Computational redesign of a minibinder against the PRC barrel domain of RimM

The target was the PRC barrel domain of the ribosome maturation factor RimM from Campylobacter hominis, a protein that assists assembly of the small ribosomal subunit.

Target sequence: KDEFFYFEILGLEVFENEEKLGKVADIFEAGNFVFEIATDEKLIKKGFPKIFYLPYTDHFIDKISIEEGKIFSRFGFEILQNS

The binder was an 80-residue helical minibinder.

Starting binder sequence: MEESLKELAKEFAEQLKELLRRAGKLNTSEFYIADYIYEMLSDFVSSSSNPESDERNRRFFSHLFKLAEKLLKKVKERNQ

A model of the two together, with the target as the first chain:
């Protein structure tokens, strides 16, 4: 797993299956490192929560691309749908 | 009202562990979410973190507790 500076991760856009889920608003440690995601406005208008949390584990994080400004996630929609 | 964040996490983790044991009661998405919550709560309970000094931890676990309550209620109602 690659190492990243905090400032490199803030504001990255989170994508899952070509859909934008939101942007990284904060990173903190709660057993695991956790990304706090500000949910995309399009999803908020559909009734999804304004914020959700994405653990920094191989299970939920497919790839982080600083060059593209993106994080590619897995199962983030499941977190949102069950929120 | 002296129950710590870790005590609450432990209580929810036990309920989710039981729900996961009965996996046939859950659809795939529900099983995945239950497993996610269980793993996060379990890791927290076993950590040396100081949750009461970090508002972000309180918000995160409050979110997980609400998610767990919603899931447990949903499954309970479906099985009645």
């Amino acid at each position: 797993k690659d190492e990243f500076f905090y400032f490199e991760i803030l504001g990255l856009e989170v994508f899952e299956n070509e859909e934008k889920l939101g942007k990284v608003a904060d990173i903190f440690e709660a057993g695991n490192f956790v990304f706090e995601i500000a949910t995309d406005e399009k999803l908020i208008k559909k009734g999804f929560p304004k914020i959700f949390y994405l653990p920094y584990t191989d299970h939920f994080i497919d790839k982080i691309s600083i060059e593209e400004g993106k994080i590619f996630s897995r199962f983030g929609f499941e977190i949102l749908q069950n929120s | 009202m002296e129950e710590s964040l870790k005590e609450l996490a432990k209580e929810f983790a036990e309920q989710l562990k039981e729900l996961l044991r009965r996996a046939g009661k859950l659809n795939t998405s529900e099983f995945y979410i239950a497993d996610y919550i269980y793993e996060m709560l379990s890791d927290f309970v076993s950590s040396s973190s100081n949750p009461e000094s970090d508002e972000r931890n309180r918000r995160f676990f409050s979110h997980l507790f609400k998610l767990a309550e919603k899931l447990l209620k949903k499954v309970k109602e479906r099985n009645q």

Everything reported here, structures and outcomes alike, was computed by a model judging its own predicted interfaces; nothing was measured. The modelled site combined a greasy surface with polar edges. Target Phe28, Ala30, Val34 and Tyr53 formed one nonpolar patch, and Pro55, Phe60, Phe75 and Ile79 extended it. Around them lay the acidic residues Asp26, Glu36 and Glu78, and the polar Asn32 and Asn82. The binder met this surface with its second and third helices. Its Tyr32, Ile33 and Tyr36 faced the target's aromatic residues and Ile79, its Phe60 sat on the nonpolar patch, and its Arg56 and Arg59 paired with Asp26 and Glu36. Each variant below was compared with the working design, meaning the best design up to that point.

The first variant carried arginine in place of Phe60 on the third helix. Predicted binding was reduced, and the working design stayed as it was. Phe60 had packed against target Phe28, Ala30, Val34 and Tyr53, whereas Arg60 was not placed confidently. A charged side chain probably suits this nonpolar patch poorly.

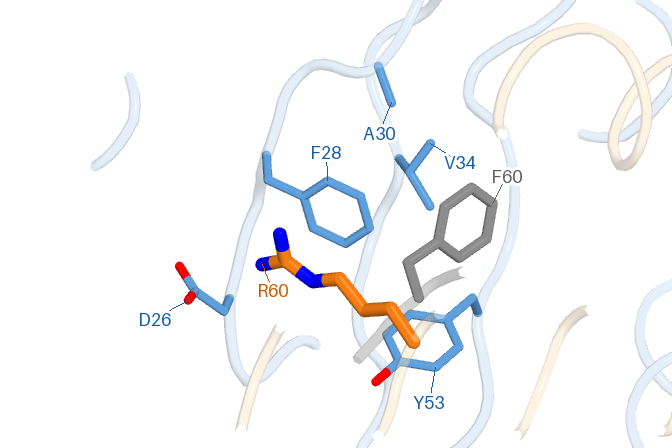
Arginine (orange) in place of binder Phe60 (gray), with target Asp26, Phe28, Ala30, Val34 and Tyr53 in blue. Dashes in these pictures mark polar contacts in a single prediction; only those that persist from model to model count as bonds in the text.

The second variant placed tyrosine in place of Asn57, one helical turn before Phe60. It was predicted to be strongly beneficial and became the working design. Asn57 had hydrogen-bonded to the backbone of target Glu29 and packed against Ala30, and Tyr57 kept both contacts. The larger aromatic side chain may simply cover more surface, although small shifts elsewhere, including new packing of Thr28 and Ser29 on target Phe75, accompanied the change.

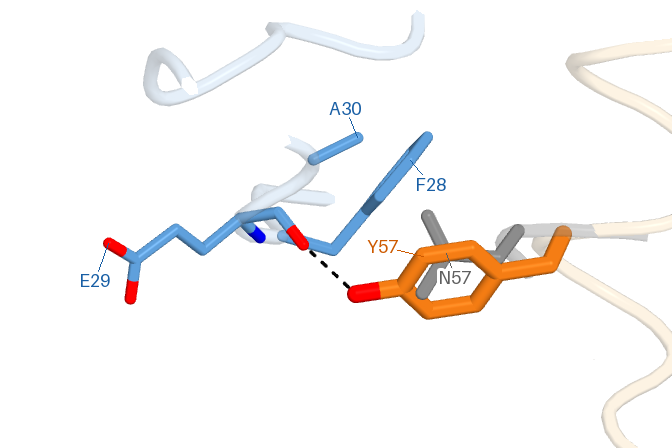
Tyrosine in place of binder Asn57, with target Phe28, Glu29 and Ala30.

Next came leucine in place of Thr28, serine in place of Tyr32 and tyrosine in place of Arg56. Together these were expected to hurt binding badly, and they were not kept. Tyr32 had packed on target His59, Phe60 and Phe75, Thr28 had also touched Phe75, and Arg56 had formed a salt bridge with Asp26. The new side chains had no reliable placement. Losing an aromatic ring and a positive charge together is a plausible cause, but the shares cannot be separated.

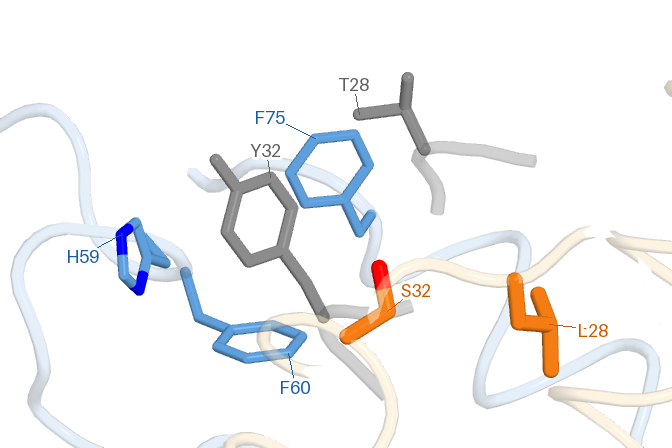
Serine in place of binder Tyr32 and leucine in place of Thr28, laid onto the earlier pose, with target His59, Phe60 and Phe75.

The following variant combined phenylalanine in place of Met40, glutamine in place of Leu67 and tyrosine in place of Lys74. Predicted binding was greatly reduced, and the working design was retained. Leu67 had packed on target Ile79 and Asn82, Met40 on Asn32, and Lys74 had made only marginal contact with Asn82. No dependable pose emerged. Polar glutamine may be a poor partner for Ile79, though any of the three substitutions could have contributed.

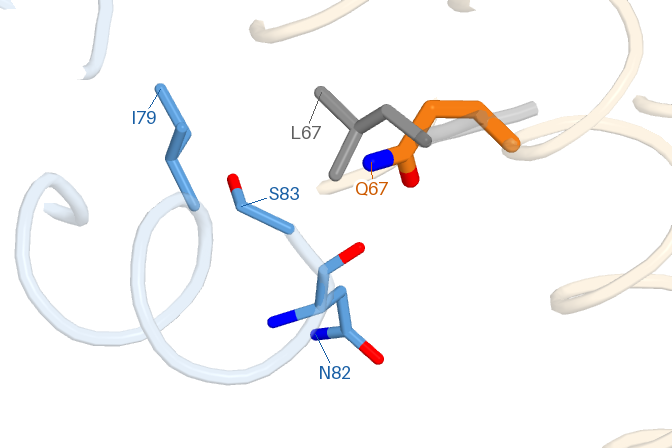
Glutamine in place of binder Leu67, laid onto the earlier pose, with target Ile79, Asn82 and Ser83.

Leucine in place of Lys70, tested alone near the end of the third helix, was predicted to be deleterious and was set aside. Lys70 had packed on target Asn82 and Ser83 and hydrogen-bonded to the backbone of Ser83. Leu70 kept the packing but, being nonpolar, could not keep the hydrogen bond, which probably accounts for the loss.

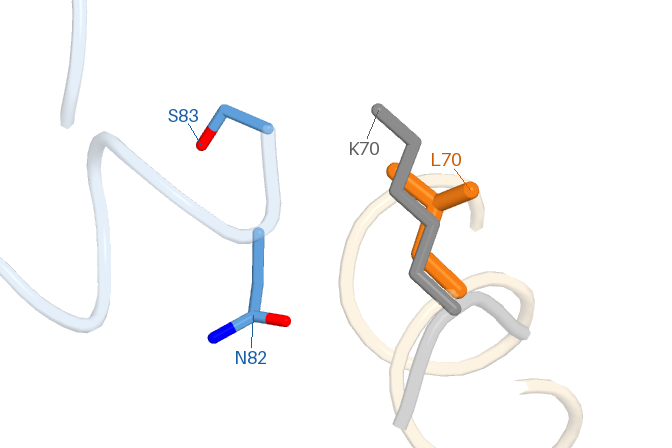
Leucine in place of binder Lys70, with target Asn82 and Ser83.

Another variant joined tyrosine in place of Arg56, tryptophan in place of Tyr57 and leucine in place of Phe60. The combination was predicted to be severely deleterious, so none of it was carried forward. It altered the salt bridge to target Asp26, the hydrogen bond to the Glu29 backbone and the packing on the nonpolar patch all at once, and the model gave no trustworthy pose. Removing the charge opposite Asp26 may have contributed, but no single substitution can be blamed.

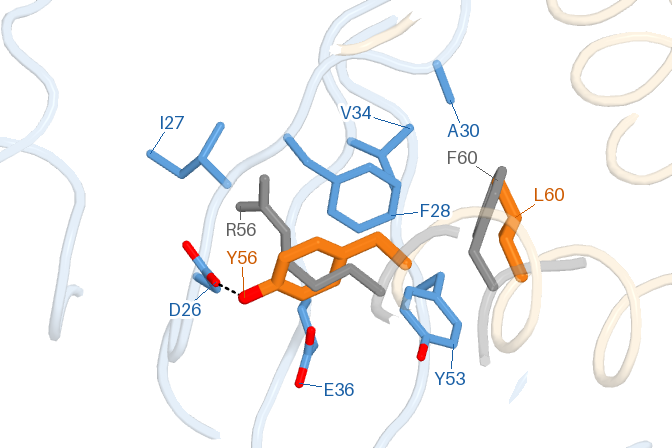
Leucine in place of binder Phe60 and tyrosine in place of Arg56, with target Asp26, Ile27, Phe28, Ala30, Val34, Glu36 and Tyr53.

Leucine was then introduced in place of both Thr28 and Ile33 on the second helix. Predicted binding fell sharply, and the working design was unchanged. Thr28 lost its contact with target Phe75, while position 33 exchanged packing on Phe60, Glu78 and Ile79 for packing on Asn82 alone. Leucine is as greasy as isoleucine, so the difference in shape may matter here, although the two substitutions were not tested apart.

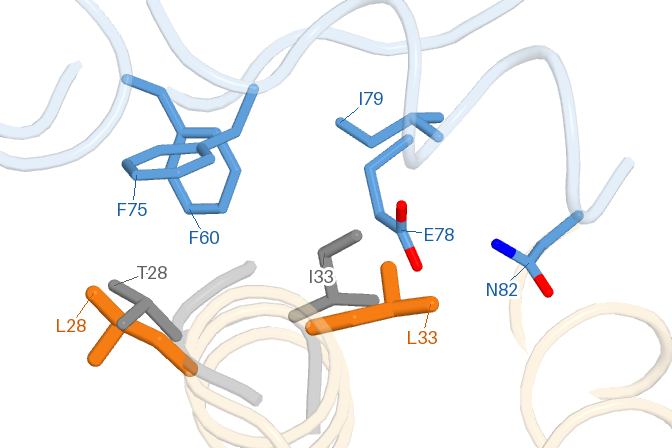
Leucine in place of binder Ile33 and Thr28, with target Phe60, Phe75, Glu78, Ile79 and Asn82.

A further variant had histidine in place of Tyr36, isoleucine in place of Met40 and histidine in place of Tyr57. It was expected to hurt binding severely and was dropped. Tyr36 had packed on target Pro55 and Phe60, Met40 on Asn32, and Tyr57 had held the Glu29 backbone and Ala30. With no settled pose, the contacts show only what was at risk. The smaller, more polar histidines may have covered the nonpolar surface less well.

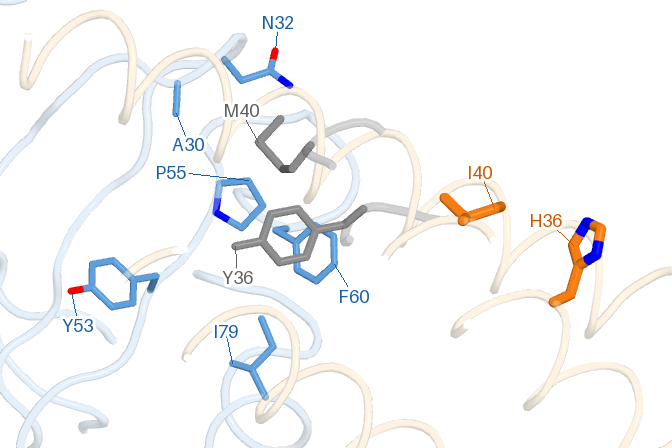
Histidine in place of binder Tyr36 and isoleucine in place of Met40, laid onto the earlier pose, with target Ala30, Asn32, Tyr53, Pro55, Phe60 and Ile79.

Asparagine in place of Ser29, valine in place of Phe60 and methionine in place of Lys66 were tried together. This variant was predicted to be strongly deleterious, leaving the working design in place. Ser29 had touched target Phe75 and Glu78, Lys66 had touched Ser83, and Phe60 had filled the patch around Phe28 and Tyr53. The variant's pose was unreliable. Valine is much smaller than phenylalanine and may have left that patch underfilled, but the other changes remain possible causes.

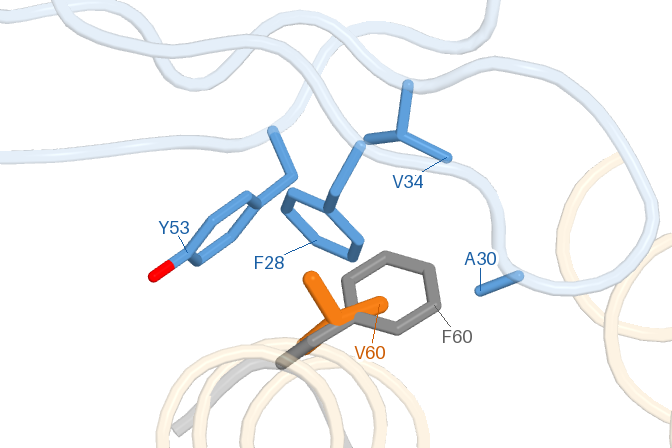
Valine in place of binder Phe60, with target Phe28, Ala30, Val34 and Tyr53.

The next combination was isoleucine in place of Thr28, phenylalanine in place of Tyr36 and tyrosine in place of Arg59. Predicted binding was again much reduced, and nothing was adopted. Arg59 had formed a salt bridge with target Glu36, which an uncharged tyrosine cannot do; that is one likely contributor. The contacts of Thr28 with Phe75 and of Tyr36 with Pro55 and Phe60 also could not be confirmed in the variant.

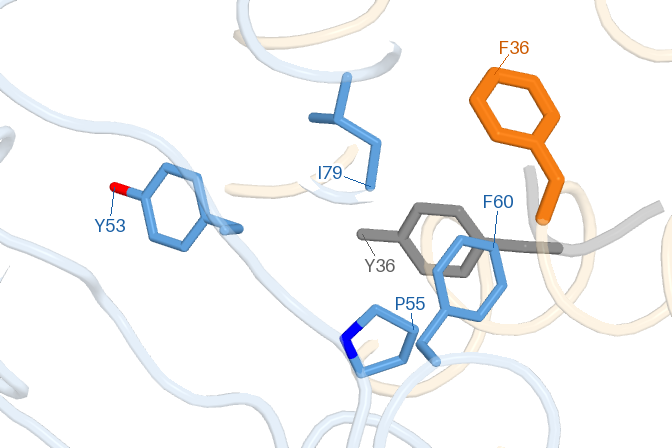
Phenylalanine in place of binder Tyr36, laid onto the earlier pose, with target Tyr53, Pro55, Phe60 and Ile79.

Arginine in place of Ile33 was tested by itself. It was predicted to be highly deleterious and was rejected. Ile33 had packed on target Phe60, Glu78 and Ile79, and Arg33 found no confident position. Despite the nearby acidic Glu78, a charged side chain seems a poor substitute for a greasy one beside Phe60 and Ile79.

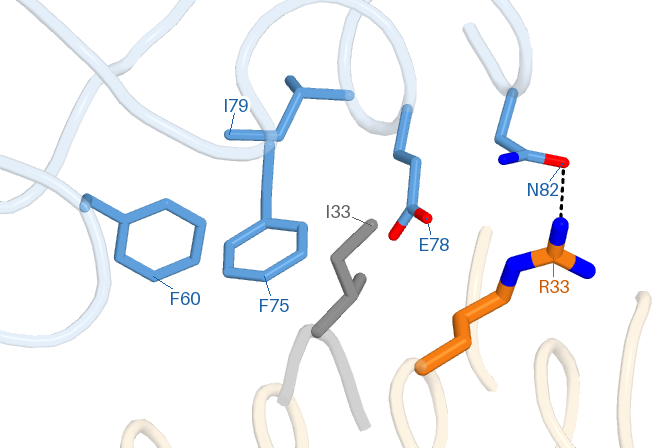
Arginine in place of binder Ile33, with target Phe60, Phe75, Glu78, Ile79 and Asn82.

Proline in place of Met40, also a single substitution, was predicted to be essentially neutral, and the working design was kept. Packing moved from target Asn32 to Ala30, and several neighbouring contacts were exchanged, with Ser29 gaining a hydrogen bond to Glu78 while Thr28 lost Phe75. The gains and losses may have roughly cancelled.

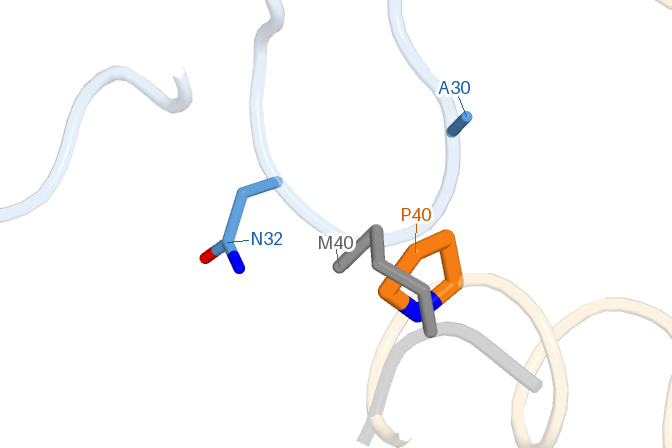
Proline in place of binder Met40, with target Ala30 and Asn32.

Lysine in place of Met40 was then paired with leucine in place of Arg58. The pair was predicted to be beneficial, and both substitutions entered the working design. Met40 had only packed on target Asn32, whereas Lys40 hydrogen-bonded to Asn32 and to the backbone of Ala30. A polar side chain plausibly suits this polar spot better. Position 58 had no steady target contact before or after, so its share is unknown.

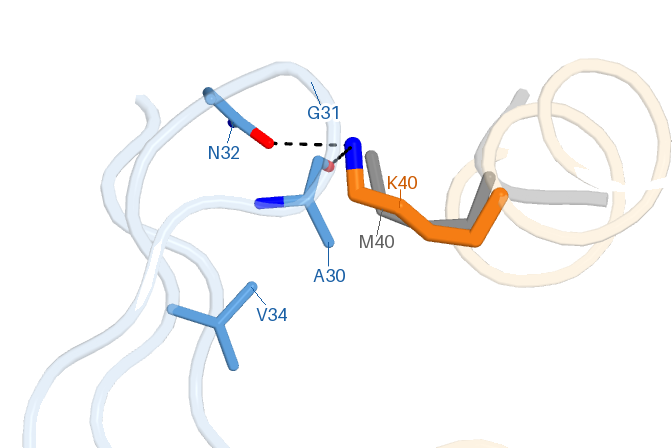
Lysine in place of binder Met40, with target Ala30, Gly31, Asn32 and Val34.

Histidine in place of Lys70 left predicted binding about unchanged and was not adopted. The hydrogen bond to the backbone of target Ser83 gave way to one to the backbone of Asn82, and packing on Asn82 remained. Keeping a polar contact here may explain why histidine was tolerated.

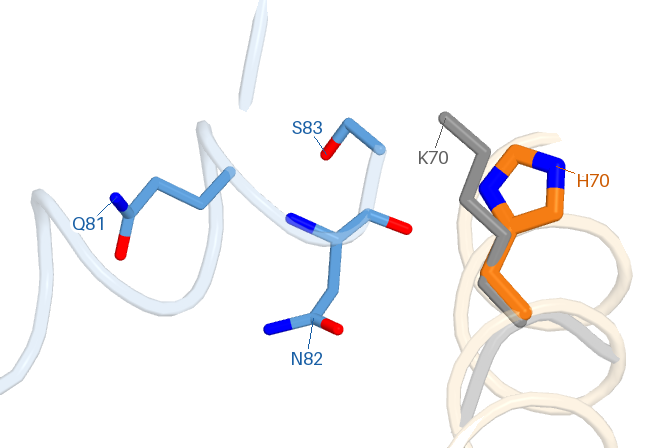
Histidine in place of binder Lys70, with target Gln81, Asn82 and Ser83.

Tyrosine in place of Leu67 and aspartate in place of Lys70 formed the next variant. It was expected to hurt binding greatly, and the working design stood. Leu67 had packed on target Ile79 and Asn82, and Lys70 had reached the Ser83 backbone; neither replacement was placed with confidence. Tyrosine's bulk may not fit where leucine sat, but the reversed charge at position 70 is an equally open explanation.

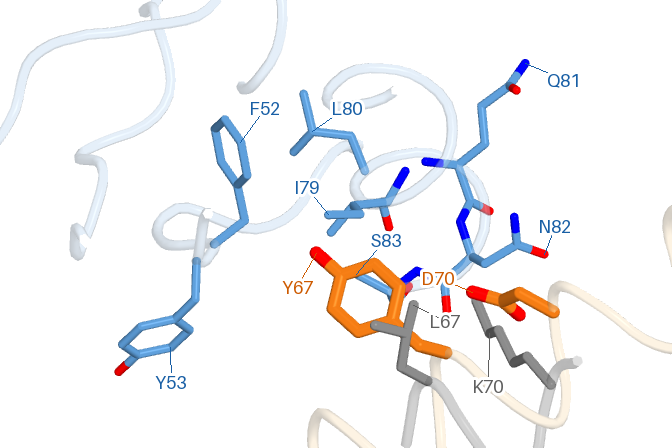
Tyrosine in place of binder Leu67 and aspartate in place of Lys70, laid onto the earlier pose, with target Phe52, Tyr53, Ile79, Leu80, Gln81, Asn82 and Ser83.

Lysine in place of Gln15, lysine in place of Ser29 and alanine in place of Ser62 were combined next. Predicted binding was far worse, and all three were discarded. Yet Lys29 kept the packing on target Phe75 and Glu78 and added a salt bridge with Glu78, while positions 15 and 62 touched nothing steadily. Only Thr28's contact with Phe75 was lost. The contacts do not explain so large a drop.

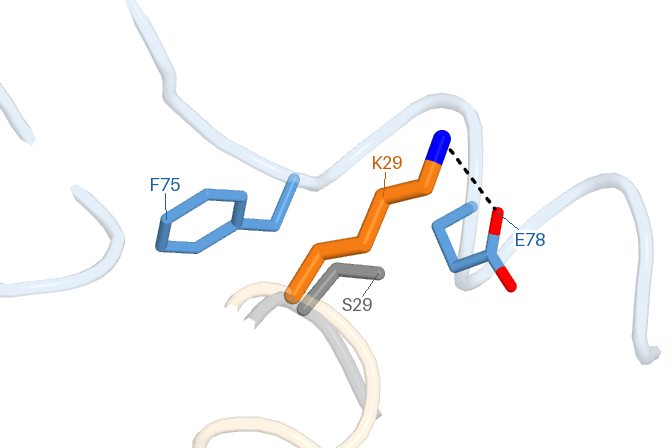
Lysine in place of binder Ser29, with target Phe75 and Glu78.

Tryptophan was placed at both Tyr32 and Leu67. This variant was predicted to be severely deleterious and was not retained. Trp32 kept target His59 and Phe75 but lost Phe60; Trp67 lost Asn82 but gained Tyr53, Pro55 and a hydrogen bond to Ser83. Since contacts were gained as well as lost, they do not account for the result, though accommodating two bulky side chains may have carried a cost.

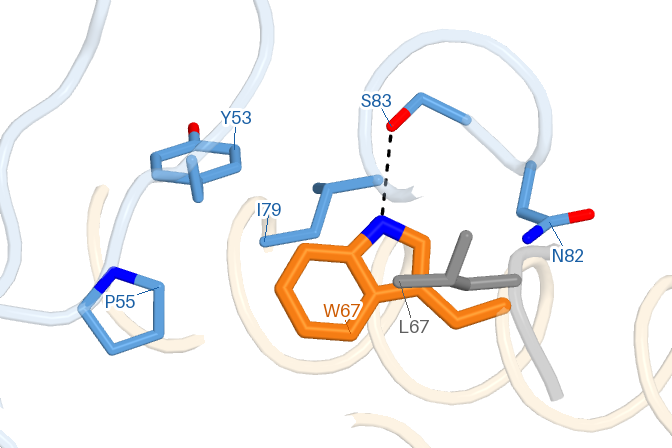
Tryptophan in place of binder Leu67, with target Tyr53, Pro55, Ile79, Asn82 and Ser83.

Lysine in place of Ser29, histidine in place of Tyr32 and asparagine in place of Lys70 came next. Together they were predicted to be about neutral, and the working design did not change. Lys29 kept its packing on target Phe75 and Glu78, His32 kept His59 and Phe75 but not Phe60, and Asn70 hydrogen-bonded to the Asn82 backbone. Retaining an aromatic ring at position 32 may have limited the damage, though offsetting effects cannot be excluded.

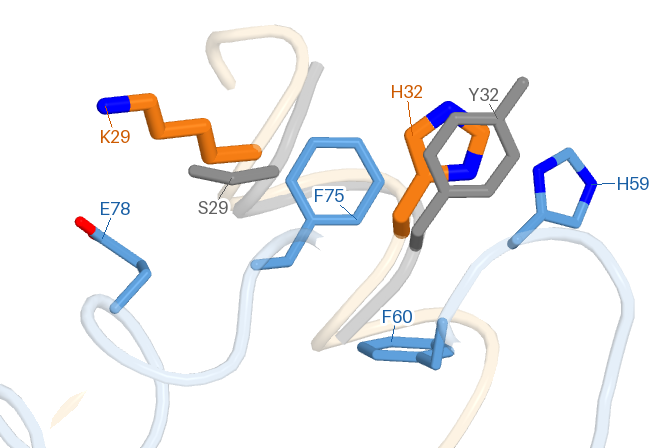
Histidine in place of binder Tyr32 and lysine in place of Ser29, with target His59, Phe60, Phe75 and Glu78.

The last variant combined glutamate in place of Lys17, isoleucine in place of Glu52 and asparagine in place of Lys70. It was predicted to be beneficial, and all three substitutions were carried into the working design. Asn70 packed on target Asn82 and hydrogen-bonded to its backbone, replacing the lysine's bond to Ser83. Positions 17 and 52 had no steady target contact, so the contacts do not show which substitution brought the gain.

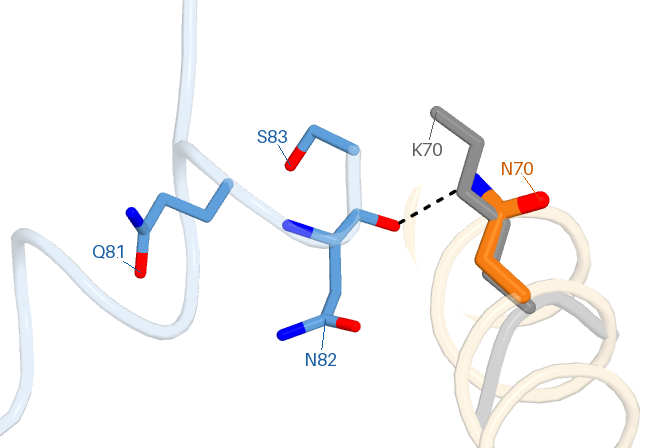
Asparagine in place of binder Lys70, with target Gln81, Asn82 and Ser83.

This variant was the best design overall, with predicted binding far better than that of the start. It carried Glu17, Lys40, Ile52, Tyr57, Leu58 and Asn70.

Final binder sequence: MEESLKELAKEFAEQLEELLRRAGKLNTSEFYIADYIYEKLSDFVSSSSNPISDERYLRFFSHLFKLAENLLKKVKERNQ

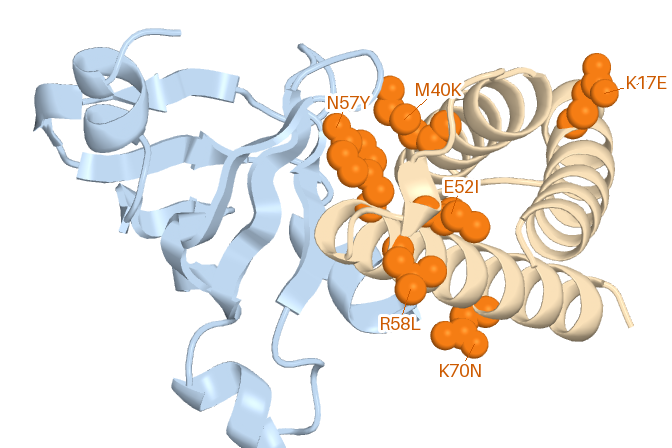
The whole final complex, with the target in pale blue, the binder in pale orange, and the side chains that differ from the start as orange spheres.

Taken together, the predictions favored a binder that matches each part of this target in kind. On the third helix, position 60 called for a large aromatic side chain over target Phe28, Ala30, Val34 and Tyr53; arginine alone was harmful there, and leucine and valine appeared only in failing combinations. Position 57 favored tyrosine, the clearest single gain. On the second helix, position 33 needed a greasy side chain against Phe60 and Ile79, with arginine clearly unsuitable and leucine doubtful. Tyrosines at 32 and 36 served the neighbouring aromatic surface, although histidine at 32 was tolerated in one combination. Arginines at 56 and 59 matched the acidic Asp26 and Glu36, and every variant that removed either one fared much worse, always alongside other changes. Leucine at 67 is best kept, with the same caution. At the polar edges, position 70 favored a side chain able to hydrogen-bond to the backbone of Asn82 or Ser83, so leucine should be avoided there, while lysine at 40 looked promising beside Asn32. The predictions thus advise against placing charge on the greasy centre or giving up polar contacts at the rim.